Biochemist: The target is a DUF6285 domain-containing protein from Pseudomonadota: MREQPRGEALLACARRLLRDQVLPALPAERRHALLMSINAMSIAERQLANGDQPERQELAELQGLLDDSKVTLADANRRLAREIRAGRGDPGQAARSAIFTQLRAQGRRRLAESNPKALPKAAR

The starting minibinder is: MIEEFKKMLEKNGFTMEEIQEGVYEVKKNGYPDASIFLMFVDEDPKPADSPNSDNEMIFSIPVPEEHDSVVSEVFRIIRKFIKENE

In silico complex, binder last:
């Protein structure tokens, strides 16, 4: 069931109004706080547009990597971090390639929402 | 703790910049395409030998494969920082 305007569209309208109308009228010392707010709204817009799909994909990938279909997303990331700290992602380790593949997949999805300008160009 | 970690990274030829709330971009000087992104699960890093801790650095790396050695340097620095703050 499609709904209009969607939450991300409402945020986009509010963000543009703040940027175009309010930001130029603010004293210079207050503009940074508004710019941070506008950026937070942009992040929320992308999260709403994507819904749960990026986190579902991440969970499925981690469950496969850890061979554990019961692990939660938070616990899976904690386990991955502990494995890296234990040296299992180091040069010469059997798990290094799989770990780095997972880290790159997660990072690209997270950046697409939080700061897409930071995405590497190498994928395309 | 974050400022101390940043100083250790800078001593090793890296920069660290907060690009979003709670998200940091780490880059090695001279490697503009080798960005490593860190998120801290808690406000402070915890020792690696804390078995019940939920406090961990969570990280991701959207870098080309030819820069994997840069990522490995960051892993080593993280382990050193955690050990020194036990």
């Amino acid at each position: 069931m499609r709904e209009q305007p969607r939450g991300e569209a409402l945020l986009a309208c509010a963000r543009r109004l703040l940027r175009d109308q309010v930001l130029p009228a603010l004293p210079a010392e207050r503009r940074h706080a508004l710019l941070m707010s506008i950026n937070a709204m942009s992040i929320a817009e992308r999260q709403l547009a994507n819904g749960d799909q990026p986190e579902r994909q991440e969970l499925a990938e981690l469950q496969g990597l850890l061979d554990d279909s019961k692990v939660t997303l938070a616990d899976a990331n904690r386990r991955l971090a502990r494995e890296i700290r234990a040296g299992r992602g180091d040069p010469g380790q059997a798990a290094r390639s799989a770990i780095f593949t997972q880290l790159r997949a997660q990072g690209r999805r997270r950046l697409a929402e939080s700061n897409p300008k930071a995405l590497p160009k190498a994928a395309r | 703790m974050i400022e101390e970690f940043k100083k250790m990274l800078e001593k090793n030829g890296f920069t660290m910049e907060e690009i979003q709330e709670g998200v940091y971009e780490v880059k090695k000087n001279g490697y503009p395409d080798a960005s490593i992104f860190l998120m801290f699960v808690d406000e402070d890093p915890k020792p690696a030998d804390s078995p019940n801790s939920d406090n961990e650095m969570i990280f991701s790396i959207p870098v080309p494969e030819e820069h994997d050695s840069v990522v490995s340097e960051v892993f080593r620095i993280i382990r050193k920082f955690i050990k020194e703050n036990e």

Structural biologist: The structures and the effects of every substitution are computed predictions, not measurements.

Biochemist: Is the D54E variant predicted to bind less well than the starting design?

Structural biologist: No, comparable binding is predicted. Neither aspartate nor the longer glutamate makes a lasting target contact from this binder loop. A backbone hydrogen bond appears between binder Ile61 and target Arg104, but the start remains the running best.

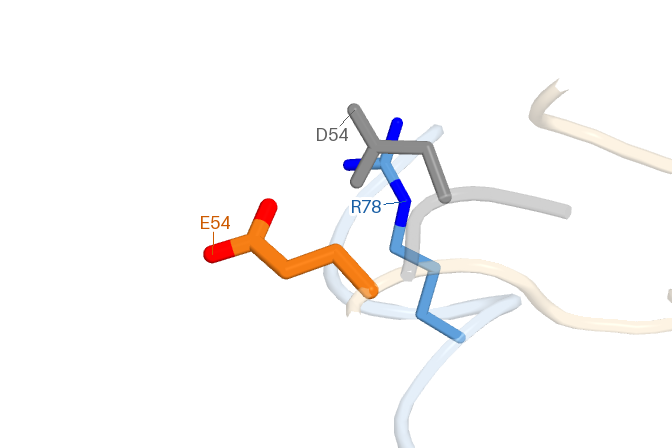
D54E near target Arg78, with the old side chain gray, the new one orange and target residues blue. Dashes in these pictures mark polar contacts in a single prediction; the text follows the consensus of the predictions, so the two can differ.

Biochemist: Is R79K expected to let the binder engage the target more strongly?

Structural biologist: No, less strongly, by prediction. Arg79, in binder helix 2, hydrogen-bonds to the target's Ile84 backbone, rests against its Arg85 and forms a salt bridge with its Asp90. The lysine variant cannot be reliably placed, suggesting that positive charge alone cannot replace arginine's broad, hydrogen-bonding tip.

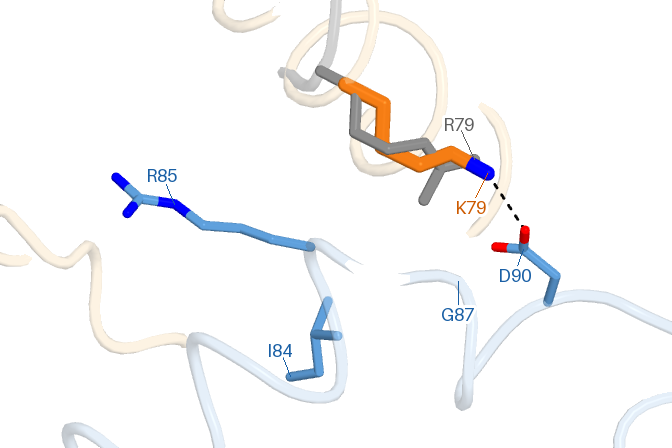
R79K with target Ile84, Arg85 and Asp90.

Biochemist: If you tried I82L, what outcome would you anticipate?

Structural biologist: Essentially no change in predicted binding. Both of these similarly sized hydrophobic residues lie against target Arg85 from helix 2. The binder keeps Ile82.

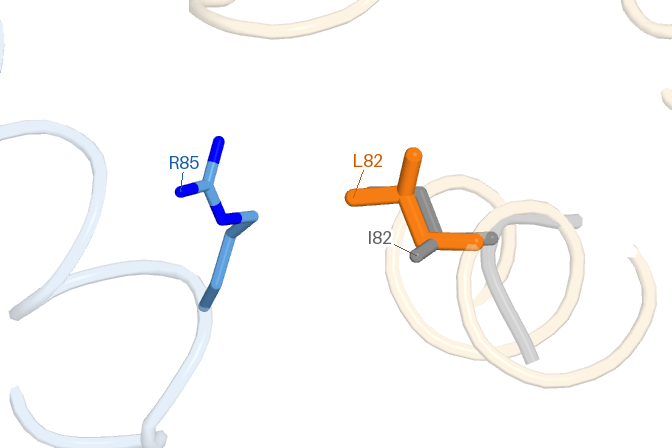
I82L with target Arg85.

Biochemist: Would R79Y disrupt predicted binding?

Structural biologist: Yes, weaker binding is predicted, with no dependable arrangement of the complex. Tyrosine cannot supply the salt bridge to target Asp90 and, like lysine, lacks the guanidinium group that this site seems to prefer.

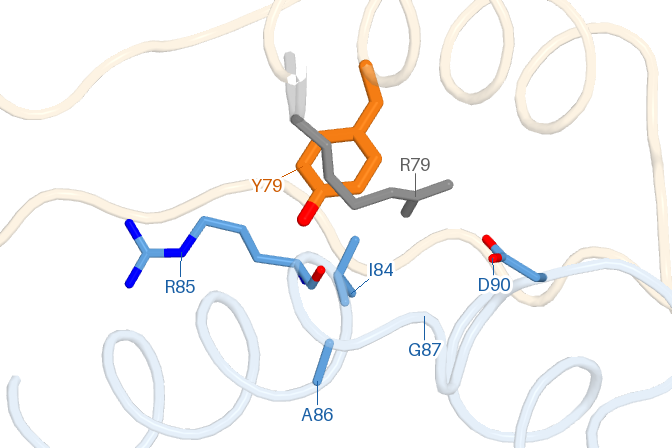
R79Y laid onto the earlier pose, with target Ile84, Arg85 and Asp90.

Biochemist: Would the D68E variant be expected to outcompete the running best?

Structural biologist: No, it is predicted to lose. Asp68, in binder helix 2, touches target Phe100 and pairs with positively charged target Arg104. Glutamate keeps the charge, but the variant's placement is uncertain, so contacts don't explain the decline.

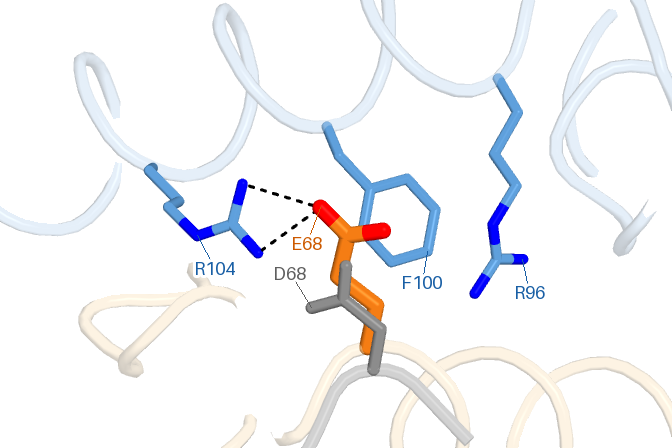
D68E with target Arg96, Phe100 and Arg104.

Biochemist: Is weaker binding predicted with P45G?

Structural biologist: No, better binding is expected, and this becomes the running best. Neither residue contacts the target steadily from this loop. Glycine might relax a backbone that proline constrains, but the contacts offer no explanation.

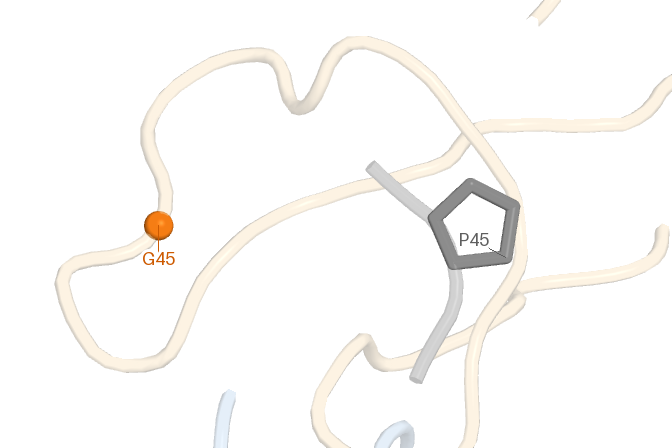
P45G with the old binder laid onto the new pose and no target residue near enough to draw.

Biochemist: Is D68F with S69A predicted to let the binder engage more strongly?

Structural biologist: No, far less strongly in the prediction, which finds no convincing complex. Binder helix 2 gives up the charge that pairs with target Arg104, and a serine that only grazes target Arg96. I suspect the lost salt bridge, though this trial cannot separate the substitutions.

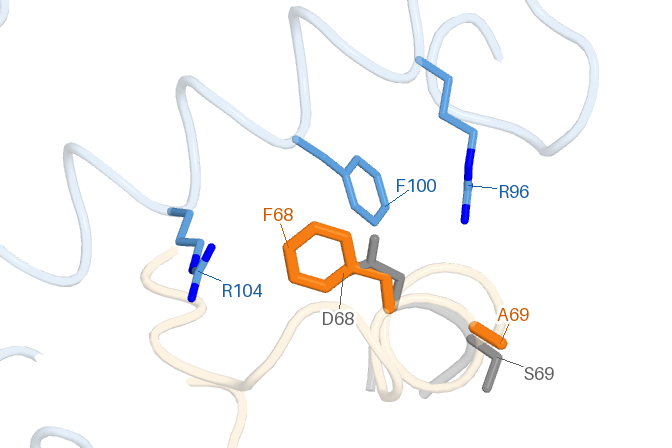
D68F and S69A with target Arg96, Phe100 and Arg104.

Biochemist: What would you anticipate from F59V together with I78R?

Structural biologist: A predicted improvement, and both are carried forward. In binder strand 4, Phe59 leans on target Ile84, whereas the smaller Val59 just brushes target Leu103, Gln106 and Arg110. In binder helix 2, Ile78 has no lasting contact, while Arg78 sits near target Arg85, normally an unfavorable pairing of like charges. Binder Val41 also gains contact with the target's own Arg78, and binder Glu56 now packs against target Arg82. Perhaps the binder settles differently, but neither substitution can take the credit alone.

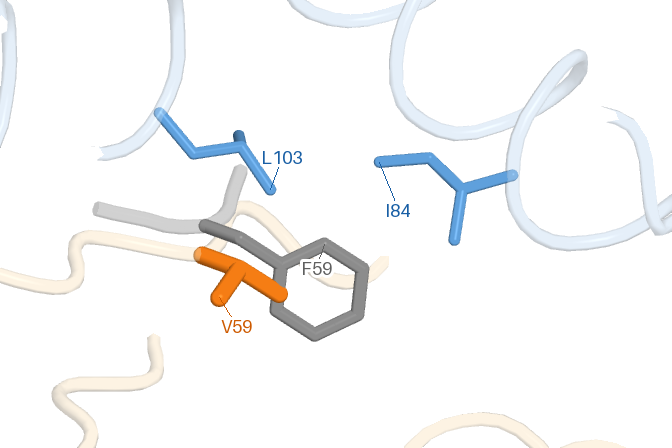
F59V with target Ile84 and Leu103.

Biochemist: Would D68E disrupt modelled binding in this new background?

Structural biologist: No, predicted binding looks undisturbed. Glutamate preserves both the contact with target Phe100 and the salt bridge to target Arg104. Its earlier cost therefore seems to depend on the rest of the binder. The running best keeps Asp68.

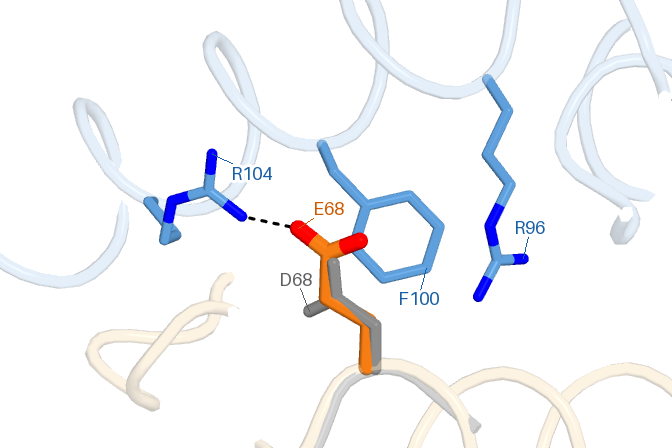
D68E with target Arg96, Phe100 and Arg104.

Biochemist: Would the F75P variant be predicted to outcompete the running best?

Structural biologist: No, it is expected to lose by a wide margin. Binder Phe75 lies against target Ile84 and Phe100, and with proline no reliable binding mode emerges. Proline removes the aromatic ring from this hydrophobic patch and probably distorts helix 2 as well.

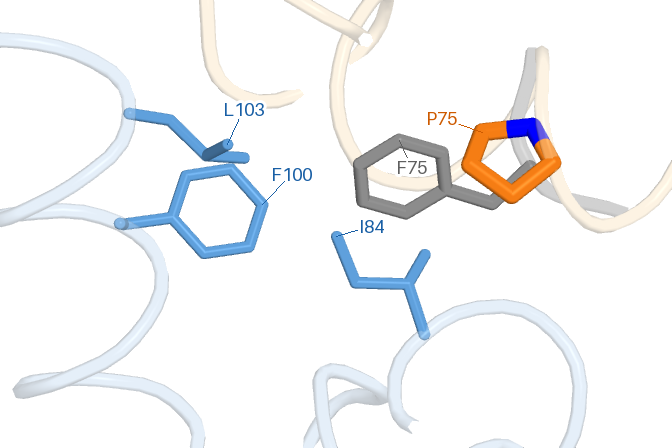
F75P laid onto the earlier pose, with target Ile84, Phe100 and Leu103.

Biochemist: Is the P62N variant expected to bind less well?

Structural biologist: No, better binding is predicted, making it the running best. In binder strand 4, Pro62 touches target Arg108 and Leu111, and its backbone hydrogen-bonds to that arginine. Asparagine keeps the leucine contact and hydrogen-bonds to the backbone of target Ala118 instead. Target Arg110 trades a hydrogen bond with binder Ser60 for one with binder Gln20 and meets binder Phe37, while the serine settles against target Gln106. The gain may reflect this wider rearrangement.

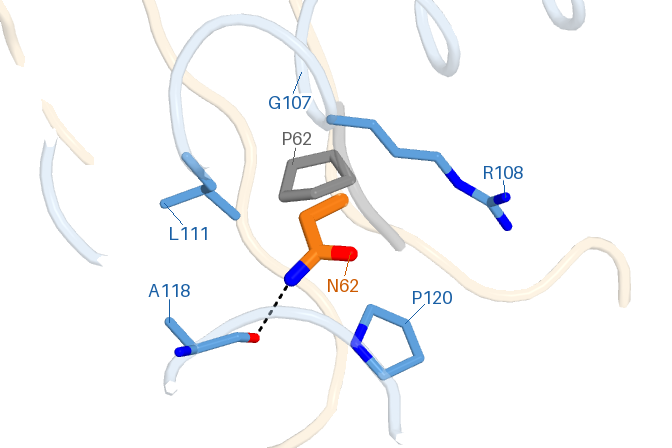
P62N with target Arg108, Leu111 and Ala118.

Biochemist: Is I61V with N62D expected to let the binder engage more strongly?

Structural biologist: No, about as strongly, by prediction, so neither is kept. In binder strand 4, Ile61 touches target Phe100, Leu103 and Arg104, sharing a backbone hydrogen bond with the leucine. The shorter valine loses only the phenylalanine. Binder Asp62 still meets target Leu111, though binder Phe37 no longer does. The hydrogen bond to target Ala118 also disappears, suggesting it is dispensable.

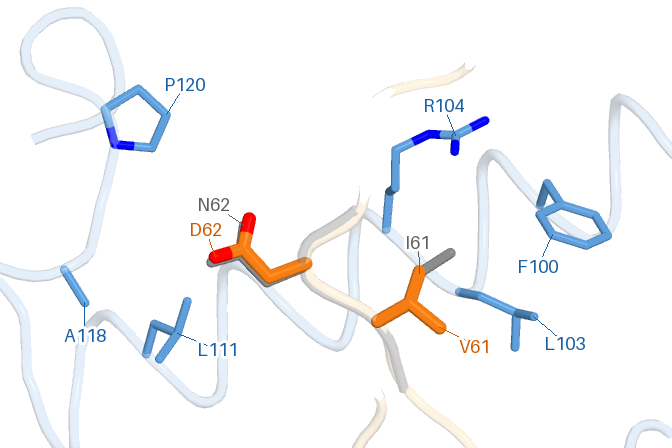
I61V and N62D with target Phe100, Leu103, Arg104, Leu111 and Ala118.

Biochemist: If you tried I61Y, what would you anticipate?

Structural biologist: A decline in predicted binding. Tyrosine keeps isoleucine's contacts and adds hydrogen bonds to target Arg104 and the target's Phe100 backbone. Meanwhile, target Leu103 loses binder Val59 and gains binder Phe75. The bulky ring may unsettle the packing, so extra hydrogen bonds are no guarantee of improvement.

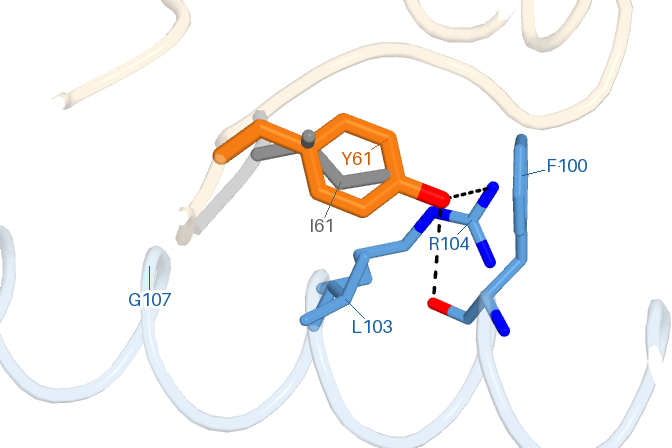
I61Y with target Phe100, Leu103 and Arg104.

Biochemist: Would E56W with D68A disrupt modelled binding?

Structural biologist: Yes, severe disruption is predicted, leaving no trustworthy placement. Glu56, in binder strand 4, rests against target Arg82 and forms a salt bridge with target Arg85, while binder Asp68 pairs with target Arg104. Removing both acids plausibly suits this arginine-rich surface poorly, though their separate contributions are unknown.

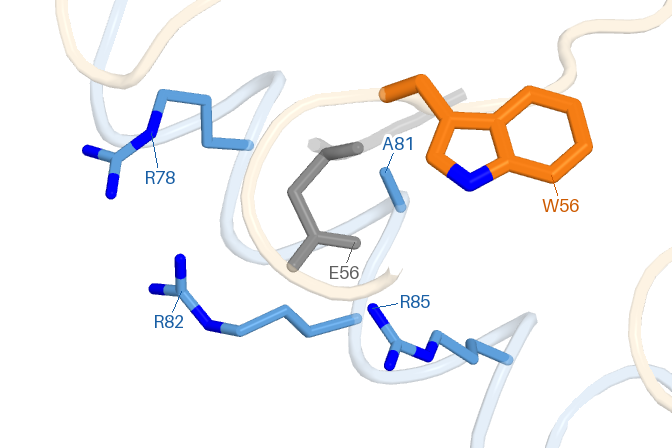
E56W laid onto the earlier pose, with target Arg82 and Arg85.

Biochemist: Would I61V alone be expected to outcompete the running best?

Structural biologist: Plausibly not; the predictions look evenly matched, and the binder keeps Ile61. Valine again retains target Leu103 and Arg104 while losing target Phe100, and binder Asn62 loses its bond to target Ala118. A compact, branched side chain seems sufficient.

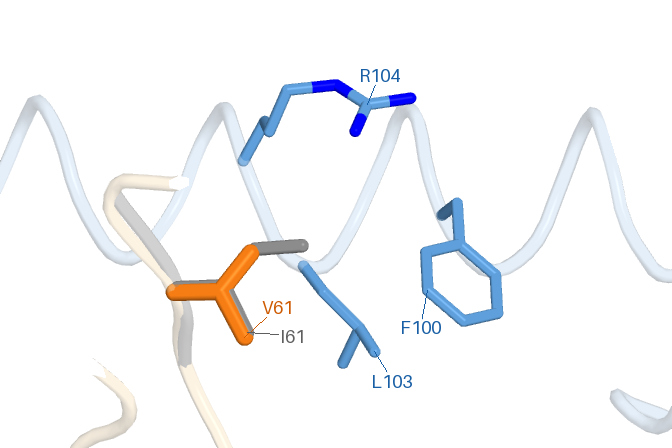
I61V with target Phe100, Leu103 and Arg104.

Biochemist: Is weaker binding expected from N62V with D68W?

Structural biologist: Yes, much weaker binding is predicted, and the new contacts are too uncertain to read. Valine's side chain cannot hydrogen-bond to target Ala118, and tryptophan cannot form a salt bridge with target Arg104. Every variant so far lacking an acid at binder position 68 fares far worse, although each carries a second substitution.

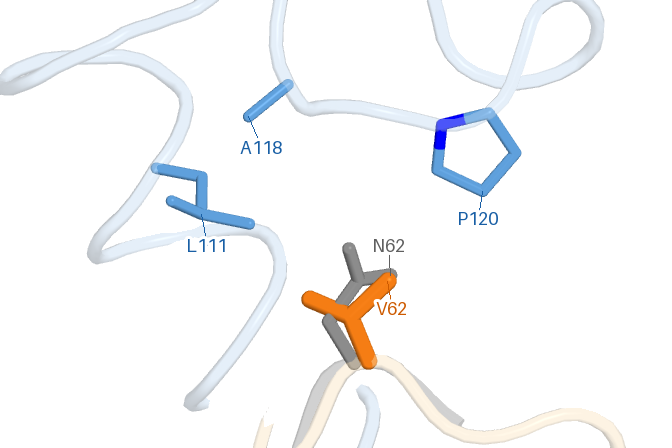
N62V laid onto the earlier pose, with target Leu111, Ala118 and Pro120.

Biochemist: Is V63W predicted to let the binder engage more strongly?

Structural biologist: No, it is expected to engage about as strongly, so valine stays. This binder loop position hydrogen-bonds to target Arg104 through its backbone, which either residue can do. Binder Glu65 gains contact with that arginine, while binder Asn62 loses its bond to target Ala118.

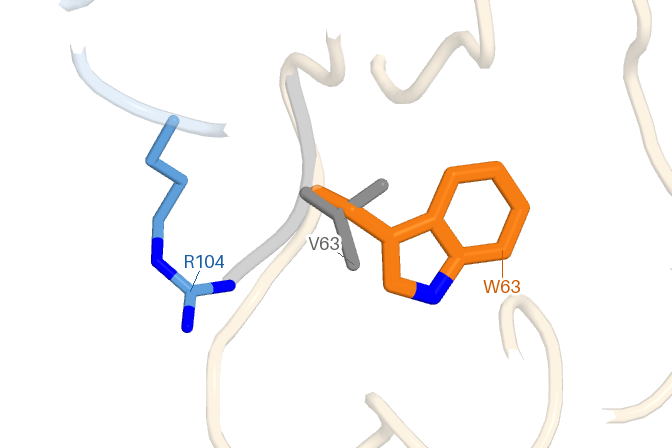
V63W with target Arg104.

Biochemist: Which design comes out best overall?

Structural biologist: The one carrying P45G, F59V, I78R and P62N, predicted to bind far better than the start, with a confidently modelled interface: MIEEFKKMLEKNGFTMEEIQEGVYEVKKNGYPDASIFLMFVDEDGKPADSPNSDNEMIVSINVPEEHDSVVSEVFRIRRKFIKENE

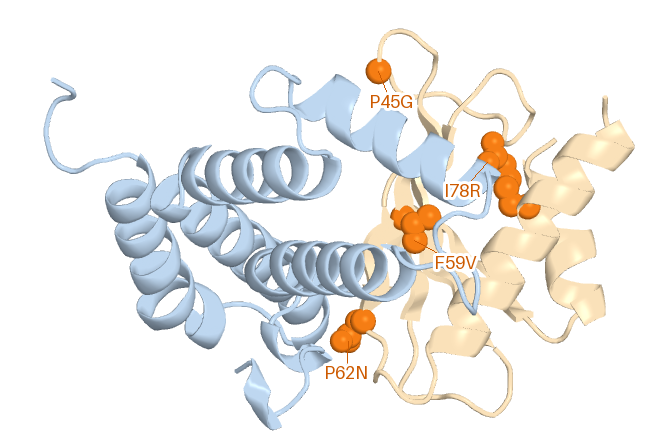
The whole final complex, with the target pale blue, the binder pale orange and side chains that differ from the start as orange spheres.

Biochemist: What does this target want from a binder?

Structural biologist: The predictions favor hydrophobic packing flanked by salt bridges, mostly from binder strand 4 and helix 2. Binder Val59, Ile61, Val71 and Phe75 cover the target's Ile84, Phe100 and Leu103. Around them, acids at binder positions 56 and 68 meet target Arg85 and Arg104, and binder Arg79 meets target Asp90.

Within the binder, they also favor isoleucine or valine at 61, asparagine over proline at 62, glycine over proline at 45, and Val59 together with Arg78. Positions 54, 63 and 82 tolerate the substitutions tried. The predictions argue against proline at 75, tyrosine at 61, lysine or tyrosine at 79 and, judging from paired substitutions only, removing the acids that face the target's arginines.